# A nanobody against a MafI family immunity protein

The surface this nanobody covers is built mostly from helices, with one short loop, and mixes acidic side chains with hydrophobic ones. It belongs to a MafI family immunity protein from Streptomycetaceae, of which the sequence below may be a single domain.

Target sequence: MARPCSPPCREIVSMPAAYPSLTRALAEALVDVLWFIDGCEDEQMDPDDAVKVLEGVAYIVSNLSREQRDEFLDLLGTMAREEADPSRRAFLEEFPDDFGLVEDAV

Starting nanobody: QLQLVESGGGLVQPGGSLRLSCEASGFFSSLRRMGWYRQAPGKQRELVAFINSDGSTTYADSVKGRFTISRDNAKNTVYLQMNSLRPEDTAIYYCAKNLRFSSTPTPGRLLYWGKGTPVTVSS

All structures here are computed, and every verdict on binding comes from a predicted interface score, not a measurement. Residues are numbered sequentially along each chain rather than by an antibody convention. Substitutions are always in the binder, and each mutant is built on and compared with the baseline, the best design so far.

## CDR1 and CDR3

The first mutant combines Ser30 to Asn in CDR1 with Arg109 to Ser in CDR3, and it ranks higher than the starting design. The start has no reliable placement on the target, whereas the mutant does: Asn30 hydrogen-bonds to target Asp98, and Ser109 grazes target Glu41 and Asp42. The new bond may anchor CDR1, or the smaller serine may fit better beside the target's loop, but their effects cannot be separated. Both substitutions enter the baseline.

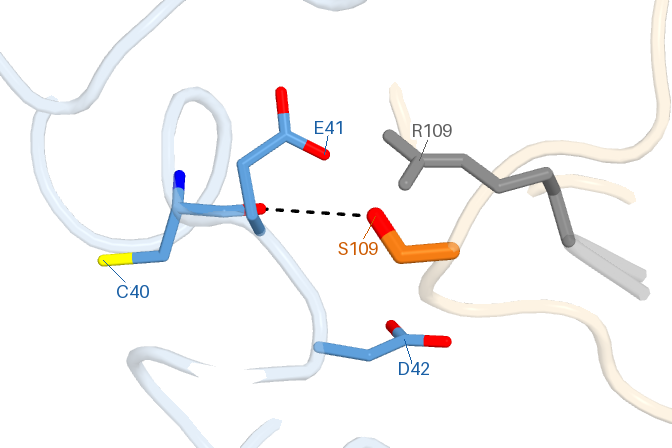
Arg109 to Ser, with the old side chain in gray, the new one in orange, and target Cys40, Glu41 and Asp42 in blue. Each close-up shows one of several predicted models, with close polar atoms joined by dashes; the description keeps to bonds found in a majority of the models.

Leu31 to Thr in CDR1, together with Ser102 to Thr in CDR3, leaves predicted affinity about the same. Position 31 makes no lasting contact in either form. Ser102 only brushes target Arg3 and Asp38, while threonine rests against target Trp35 and hydrogen-bonds to Asp38. The added contacts bring no evident benefit, and neither substitution is kept.

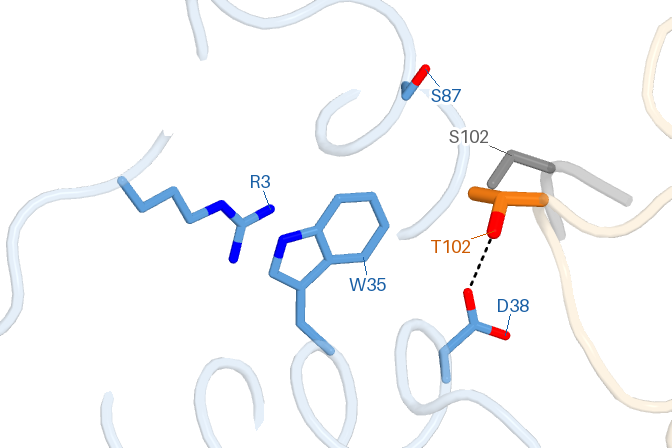
Ser102 to Thr, with target Arg3, Trp35, Asp38 and Ser87.

With Phe27 to Ser and Asn30 to Asp, both in CDR1, the modelled interface deteriorates. In the baseline, Phe27 lies against target Ala58, Tyr59 and Ser62, and Asn30 bonds to target Asp98; the mutant cannot be placed with confidence. Serine gives up the ring's broad nonpolar surface, and aspartate replaces a hydrogen-bond donor with a negative charge beside another. Either could be responsible, and both are discarded.

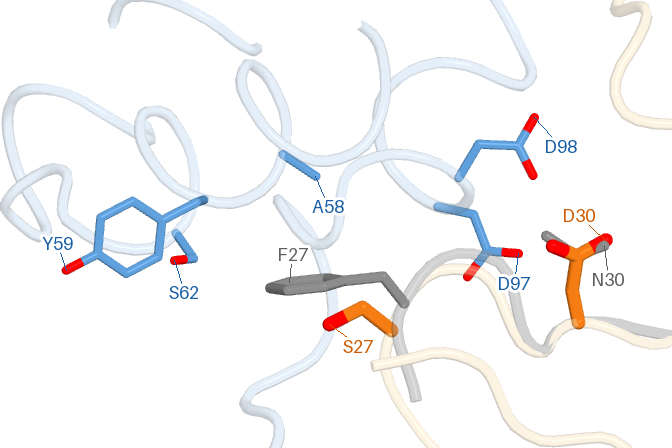
Phe27 to Ser and Asn30 to Asp, overlaid on the earlier pose, with target Ala58, Tyr59, Ser62 and Asp98.

Two conservative CDR3 substitutions, Leu99 to Ile and Thr104 to Ser, make no clear difference to the ranking. Leu99 touches target Val51, and isoleucine also reaches target Ala50 and Leu54. Neither residue at 104 holds a contact. This hydrophobic patch appears to accept either isomer, and the baseline stands.

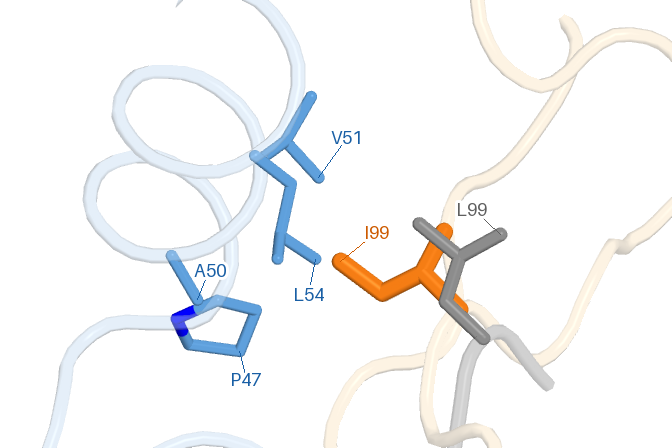
Leu99 to Ile, with target Pro47, Ala50, Val51 and Leu54.

Leu110 to Ile, alone in CDR3, is about equal to the baseline by the score. Leucine sits against target Pro47 and Ala50, whereas isoleucine keeps only Pro47, which suggests that the Ala50 contact matters little. Leucine stays.

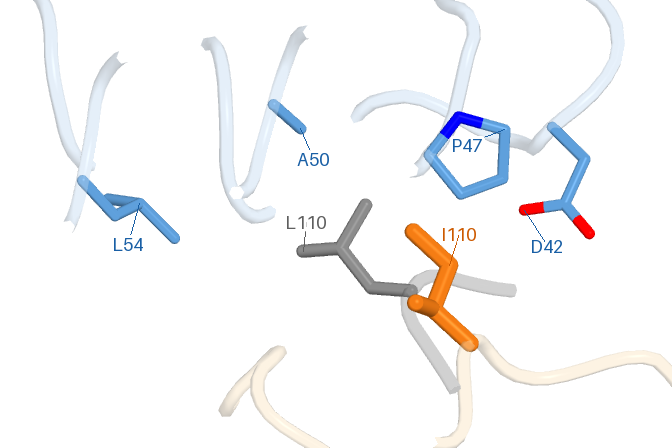
Leu110 to Ile, with target Asp42, Pro47, Ala50 and Leu54.

## The groove between the target's helices

When Phe28 to Lys in CDR1 is paired with Phe101 to Asp in CDR3, predicted affinity decreases. Phe28 spans two target helices, touching Leu54, Glu55 and Ala58 on one and Asp98 and Phe99 on the other. Phe101 lies against target Phe91, Glu94 and Asp98, while its backbone hydrogen-bonds to target Asp38. The mutant has no dependable binding mode and is dropped. Burying a charge at either site is probably costly, and Asp101 would also face acidic neighbours.

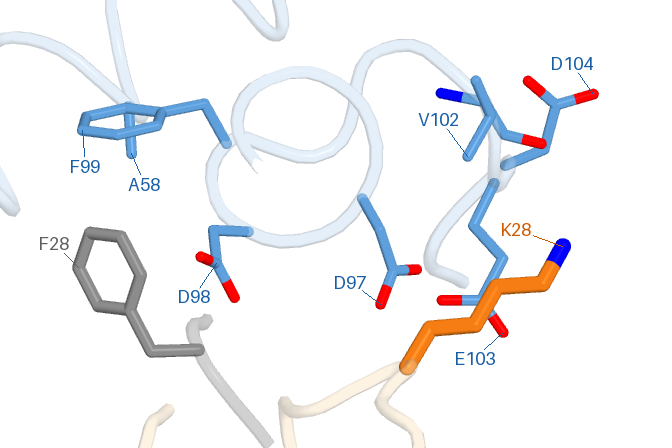
Phe28 to Lys, overlaid on the earlier pose, with target residues including Ala58, Asp97, Asp98 and Phe99.

Phe101 to Val on its own ranks about level with the baseline. Valine keeps the backbone bond to target Asp38 and the contact with Phe91, exchanging Glu94 and Asp98 for Ala90. Elsewhere, binder Phe28 gains a main-chain hydrogen bond with target Asp98, and binder Arg100 a salt bridge with target Asp42. An aromatic ring thus seems unnecessary at 101, though valine is not adopted.

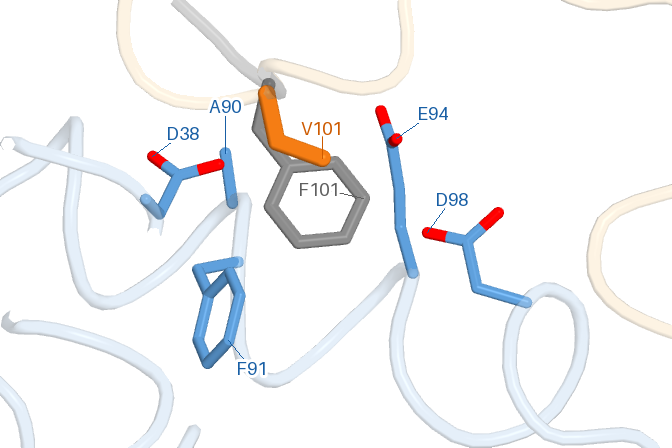
Phe101 to Val, with target Asp38, Ala90, Phe91, Glu94 and Asp98.

The mutant carrying Arg32 to Glu in CDR1 and Leu110 to Ile is inferior by the score. In the baseline, Arg32 forms a salt bridge with target Glu94 and Leu110 meets target Pro47 and Ala50; the mutant finds no convincing position. Because Ile110 is tolerated alone, the charge reversal is the likely cause, turning attraction to Glu94 into repulsion. Neither substitution is retained.

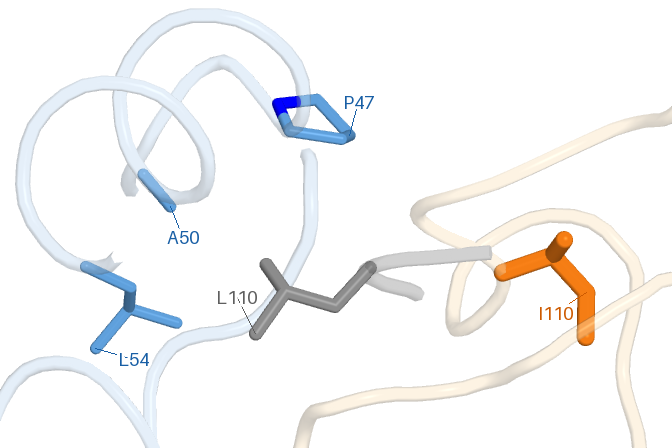
Leu110 to Ile, overlaid on the earlier pose, with target Pro47, Ala50 and Leu54.

Phe28 to Ile with Leu110 to Val ranks lower. The placement becomes uncertain even though both residues remain hydrophobic. Isoleucine may be unable to bridge target Leu54 and Phe99 as the ring does, and valine may fall short of target Pro47. Neither is tested alone, so the cause stays open and the baseline is unchanged.

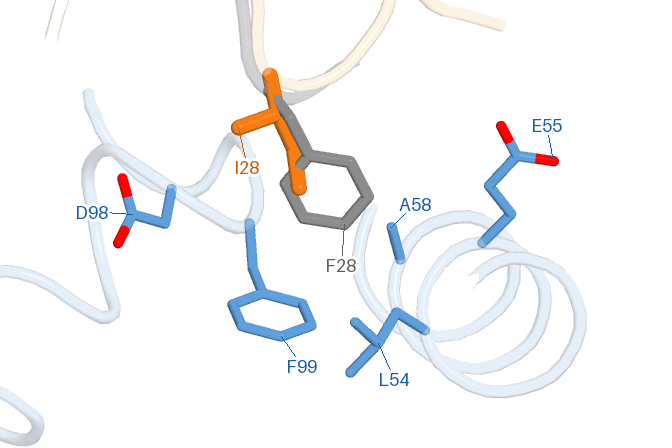
Phe28 to Ile, with target Leu54, Glu55, Ala58, Asp98 and Phe99.

After Leu99 to Phe and Phe101 to Pro in CDR3, the modelled interface deteriorates. No trustworthy complex emerges, so only the old contacts offer clues. A ring at 99 may crowd target Val51, while proline restricts the loop and lacks an amide hydrogen, which could disrupt the backbone bond from 101 to target Asp38. The pair is set aside.

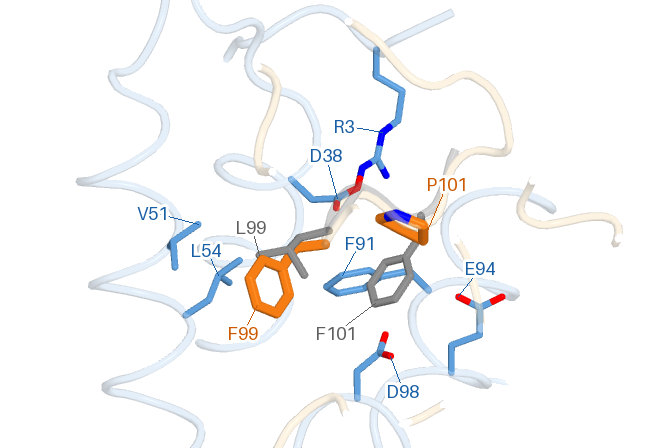
Phe101 to Pro and Leu99 to Phe, with target residues including Asp38, Val51, Leu54 and Phe91.

With Phe101 to Leu as the only substitution, predicted affinity increases greatly. Leucine keeps the same target partners, Phe91, Glu94 and Asp98, and the backbone bond to Asp38, so its own contacts do not explain the gain.

The differences lie elsewhere. The backbones of binder Gln1 and Phe27 now hydrogen-bond to target Glu55, and binder Leu2 meets target Val51. Meanwhile, binder Phe27 and Phe28 leave target Ala58, and binder Arg33 loses its salt bridge with target Glu94. Leucine, less bulky than phenylalanine but longer than valine, may let the whole nanobody settle more favorably. It joins Asn30 and Ser109 in the baseline.

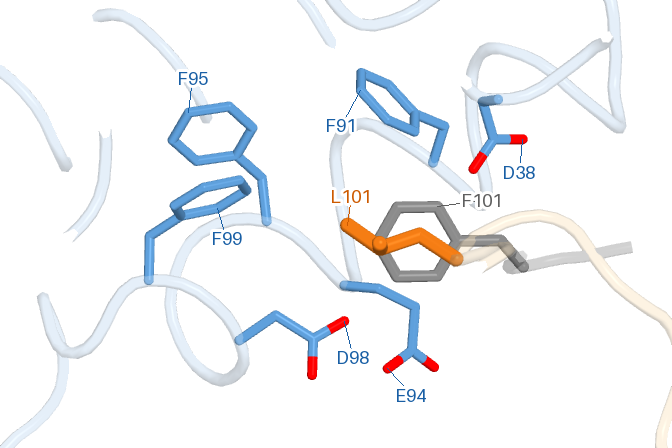
Phe101 to Leu, with target Asp38, Phe91, Glu94, Phe95, Asp98 and Phe99.

## The middle of CDR3

Ser102 to Asp with Ser109 to Thr is inferior by the score to this baseline. With Leu101 in place, Ser102 rests against target Trp35 and Phe91 and bonds to target Asp38 through both backbone and side chain. Aspartate keeps only a glancing contact with Asp38, plausibly because the two carboxylates repel. Position 109 skims target Asp42 in either form, making Asp102 the likelier cause. Neither is carried forward.

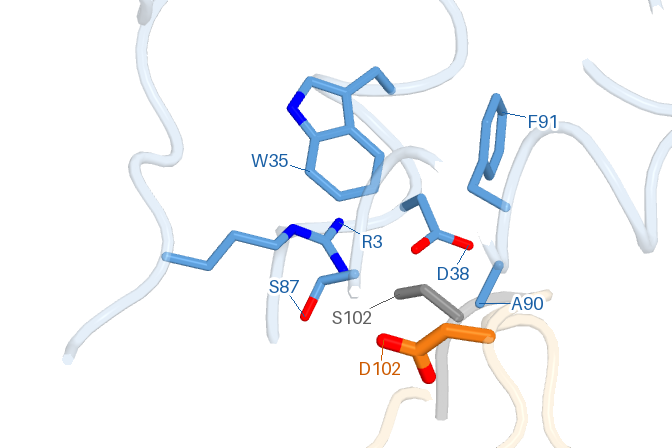
Ser102 to Asp, with target residues including Trp35, Asp38, Ser87 and Phe91.

A mutant with Leu101 to Phe and Ser102 to Thr ranks far lower. Phe101 holds target Asp38 and Phe91 but loses Glu94 and Asp98, and Thr102 trades serine's bonds for light contact with target Asp38 and Ser87. The earlier rearrangement partly reverses: binder Leu2 leaves target Val51, binder Phe27 shifts from target Glu55 to Ala58 and Ser62, and binder Arg33 regains target Glu94. Since the exchange at 101 has a large effect alone, it probably accounts for most of the drop. The baseline is retained.

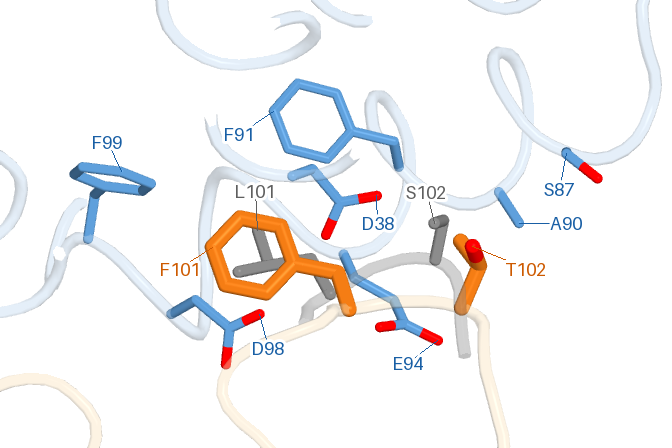
Leu101 to Phe and Ser102 to Thr, with target residues including Asp38, Ser87, Phe91, Glu94 and Asp98.

Ser102 to Asn is next combined with Pro107 to Thr, also in CDR3, and the modelled interface improves. Asparagine gives up target Trp35 and Asp38, stays against Phe91, and hydrogen-bonds to the backbone of target Ser87. Serine's bonds to Asp38 therefore appear replaceable. Position 107 has no persistent contact before or after, though removing proline may relax the loop.

Elsewhere, binder Ser109 gains a main-chain bond with target Asp42, and the backbone of binder Phe28 bonds to target Glu55. Binder Phe27 moves its packing from target Glu55 to Ala58, and binder Arg100 loses a bond to the backbone of target Cys40. Neither substitution can be credited separately, and both enter the baseline.

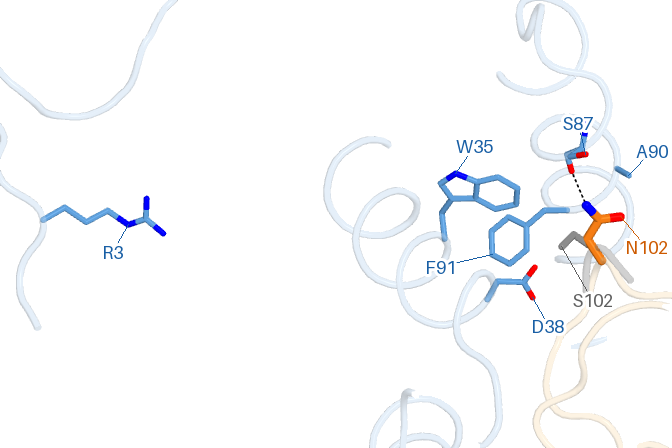
Ser102 to Asn, with target residues including Trp35, Asp38, Ser87 and Phe91.

With Leu101 to Phe and Thr104 to Pro, predicted affinity decreases sharply. Phe101 keeps target Asp38, Phe91 and Glu94 but loses Asp98, while position 104 still lacks a stable contact. Binder Arg100 recovers its bond to target Cys40, but CDR1 loosens: Phe27 and Phe28 lose their backbone bonds to target Glu55, and Asn30 its bond to the backbone of target Asp98. This again suggests that a ring at 101 disturbs distant contacts, although proline may contribute. Both are rejected.

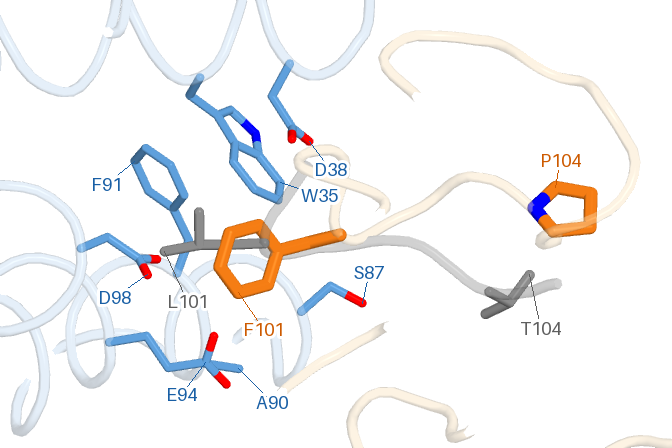
Leu101 to Phe and Thr104 to Pro, with the old binder overlaid on the new pose near target Asp38, Phe91, Glu94 and Asp98.

## CDR1 beside target Asp98

Asn30 to Lys, made alone, is far inferior by the score. Asn30 hydrogen-bonds to both the backbone and the side chain of target Asp98, and with lysine the nanobody no longer docks convincingly. A positive charge might seem to suit this acidic neighbourhood, but the long lysine probably cannot reproduce the geometry of the short amide. Asparagine stays.

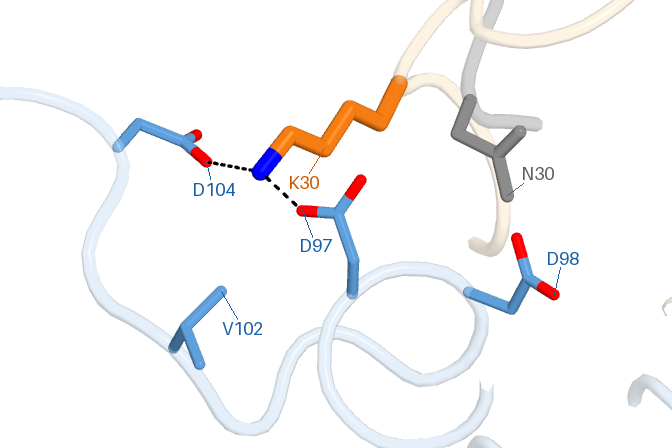
Asn30 to Lys, with target Asp97, Asp98, Val102 and Asp104.

## The whole interface

The best design carries Ser30 to Asn, Phe101 to Leu, Ser102 to Asn, Pro107 to Thr and Arg109 to Ser. It ranks far higher than the start, and its interface is predicted with confidence.

Final nanobody: QLQLVESGGGLVQPGGSLRLSCEASGFFSNLRRMGWYRQAPGKQRELVAFINSDGSTTYADSVKGRFTISRDNAKNTVYLQMNSLRPEDTAIYYCAKNLRLNSTPTTGSLLYWGKGTPVTVSS

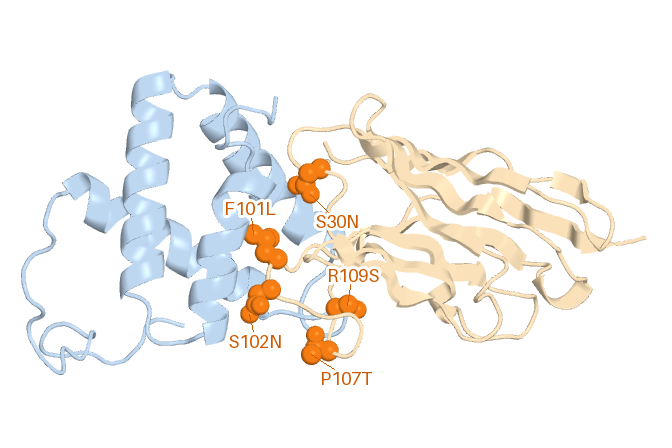
The final complex, with the target in pale blue, the binder in pale orange, and side chains that differ from the start as orange spheres.

The predictions favor a binder that covers this target's hydrophobic patches while pairing with the acids around them. In the final model, binder Phe27 lies on target Ala58 and Tyr59, and binder Phe28 bridges two helices. Binder Leu2, Leu99, Leu110 and Tyr112 cover the patch around target Pro47 and Val51, with isoleucine tolerated at 99 or 110 in an earlier baseline. Binder Arg32, Arg33 and Arg100 between them form salt bridges to target Glu94, Asp98 and Glu41, and the binder's backbone bonds to target Asp38, Asp42 and Glu55.

The clearest predicted preferences, each isolated by a single substitution, are leucine over phenylalanine at 101 and asparagine over lysine at 30. Paired substitutions give weaker support for a neutral polar residue at 102, a small one at 109, and aromatic rings at 27 and 28. They also argue against proline at 101, a ring at 99, and acidic side chains at 30, 32, 101 or 102, where the binder faces the target's own carboxylates.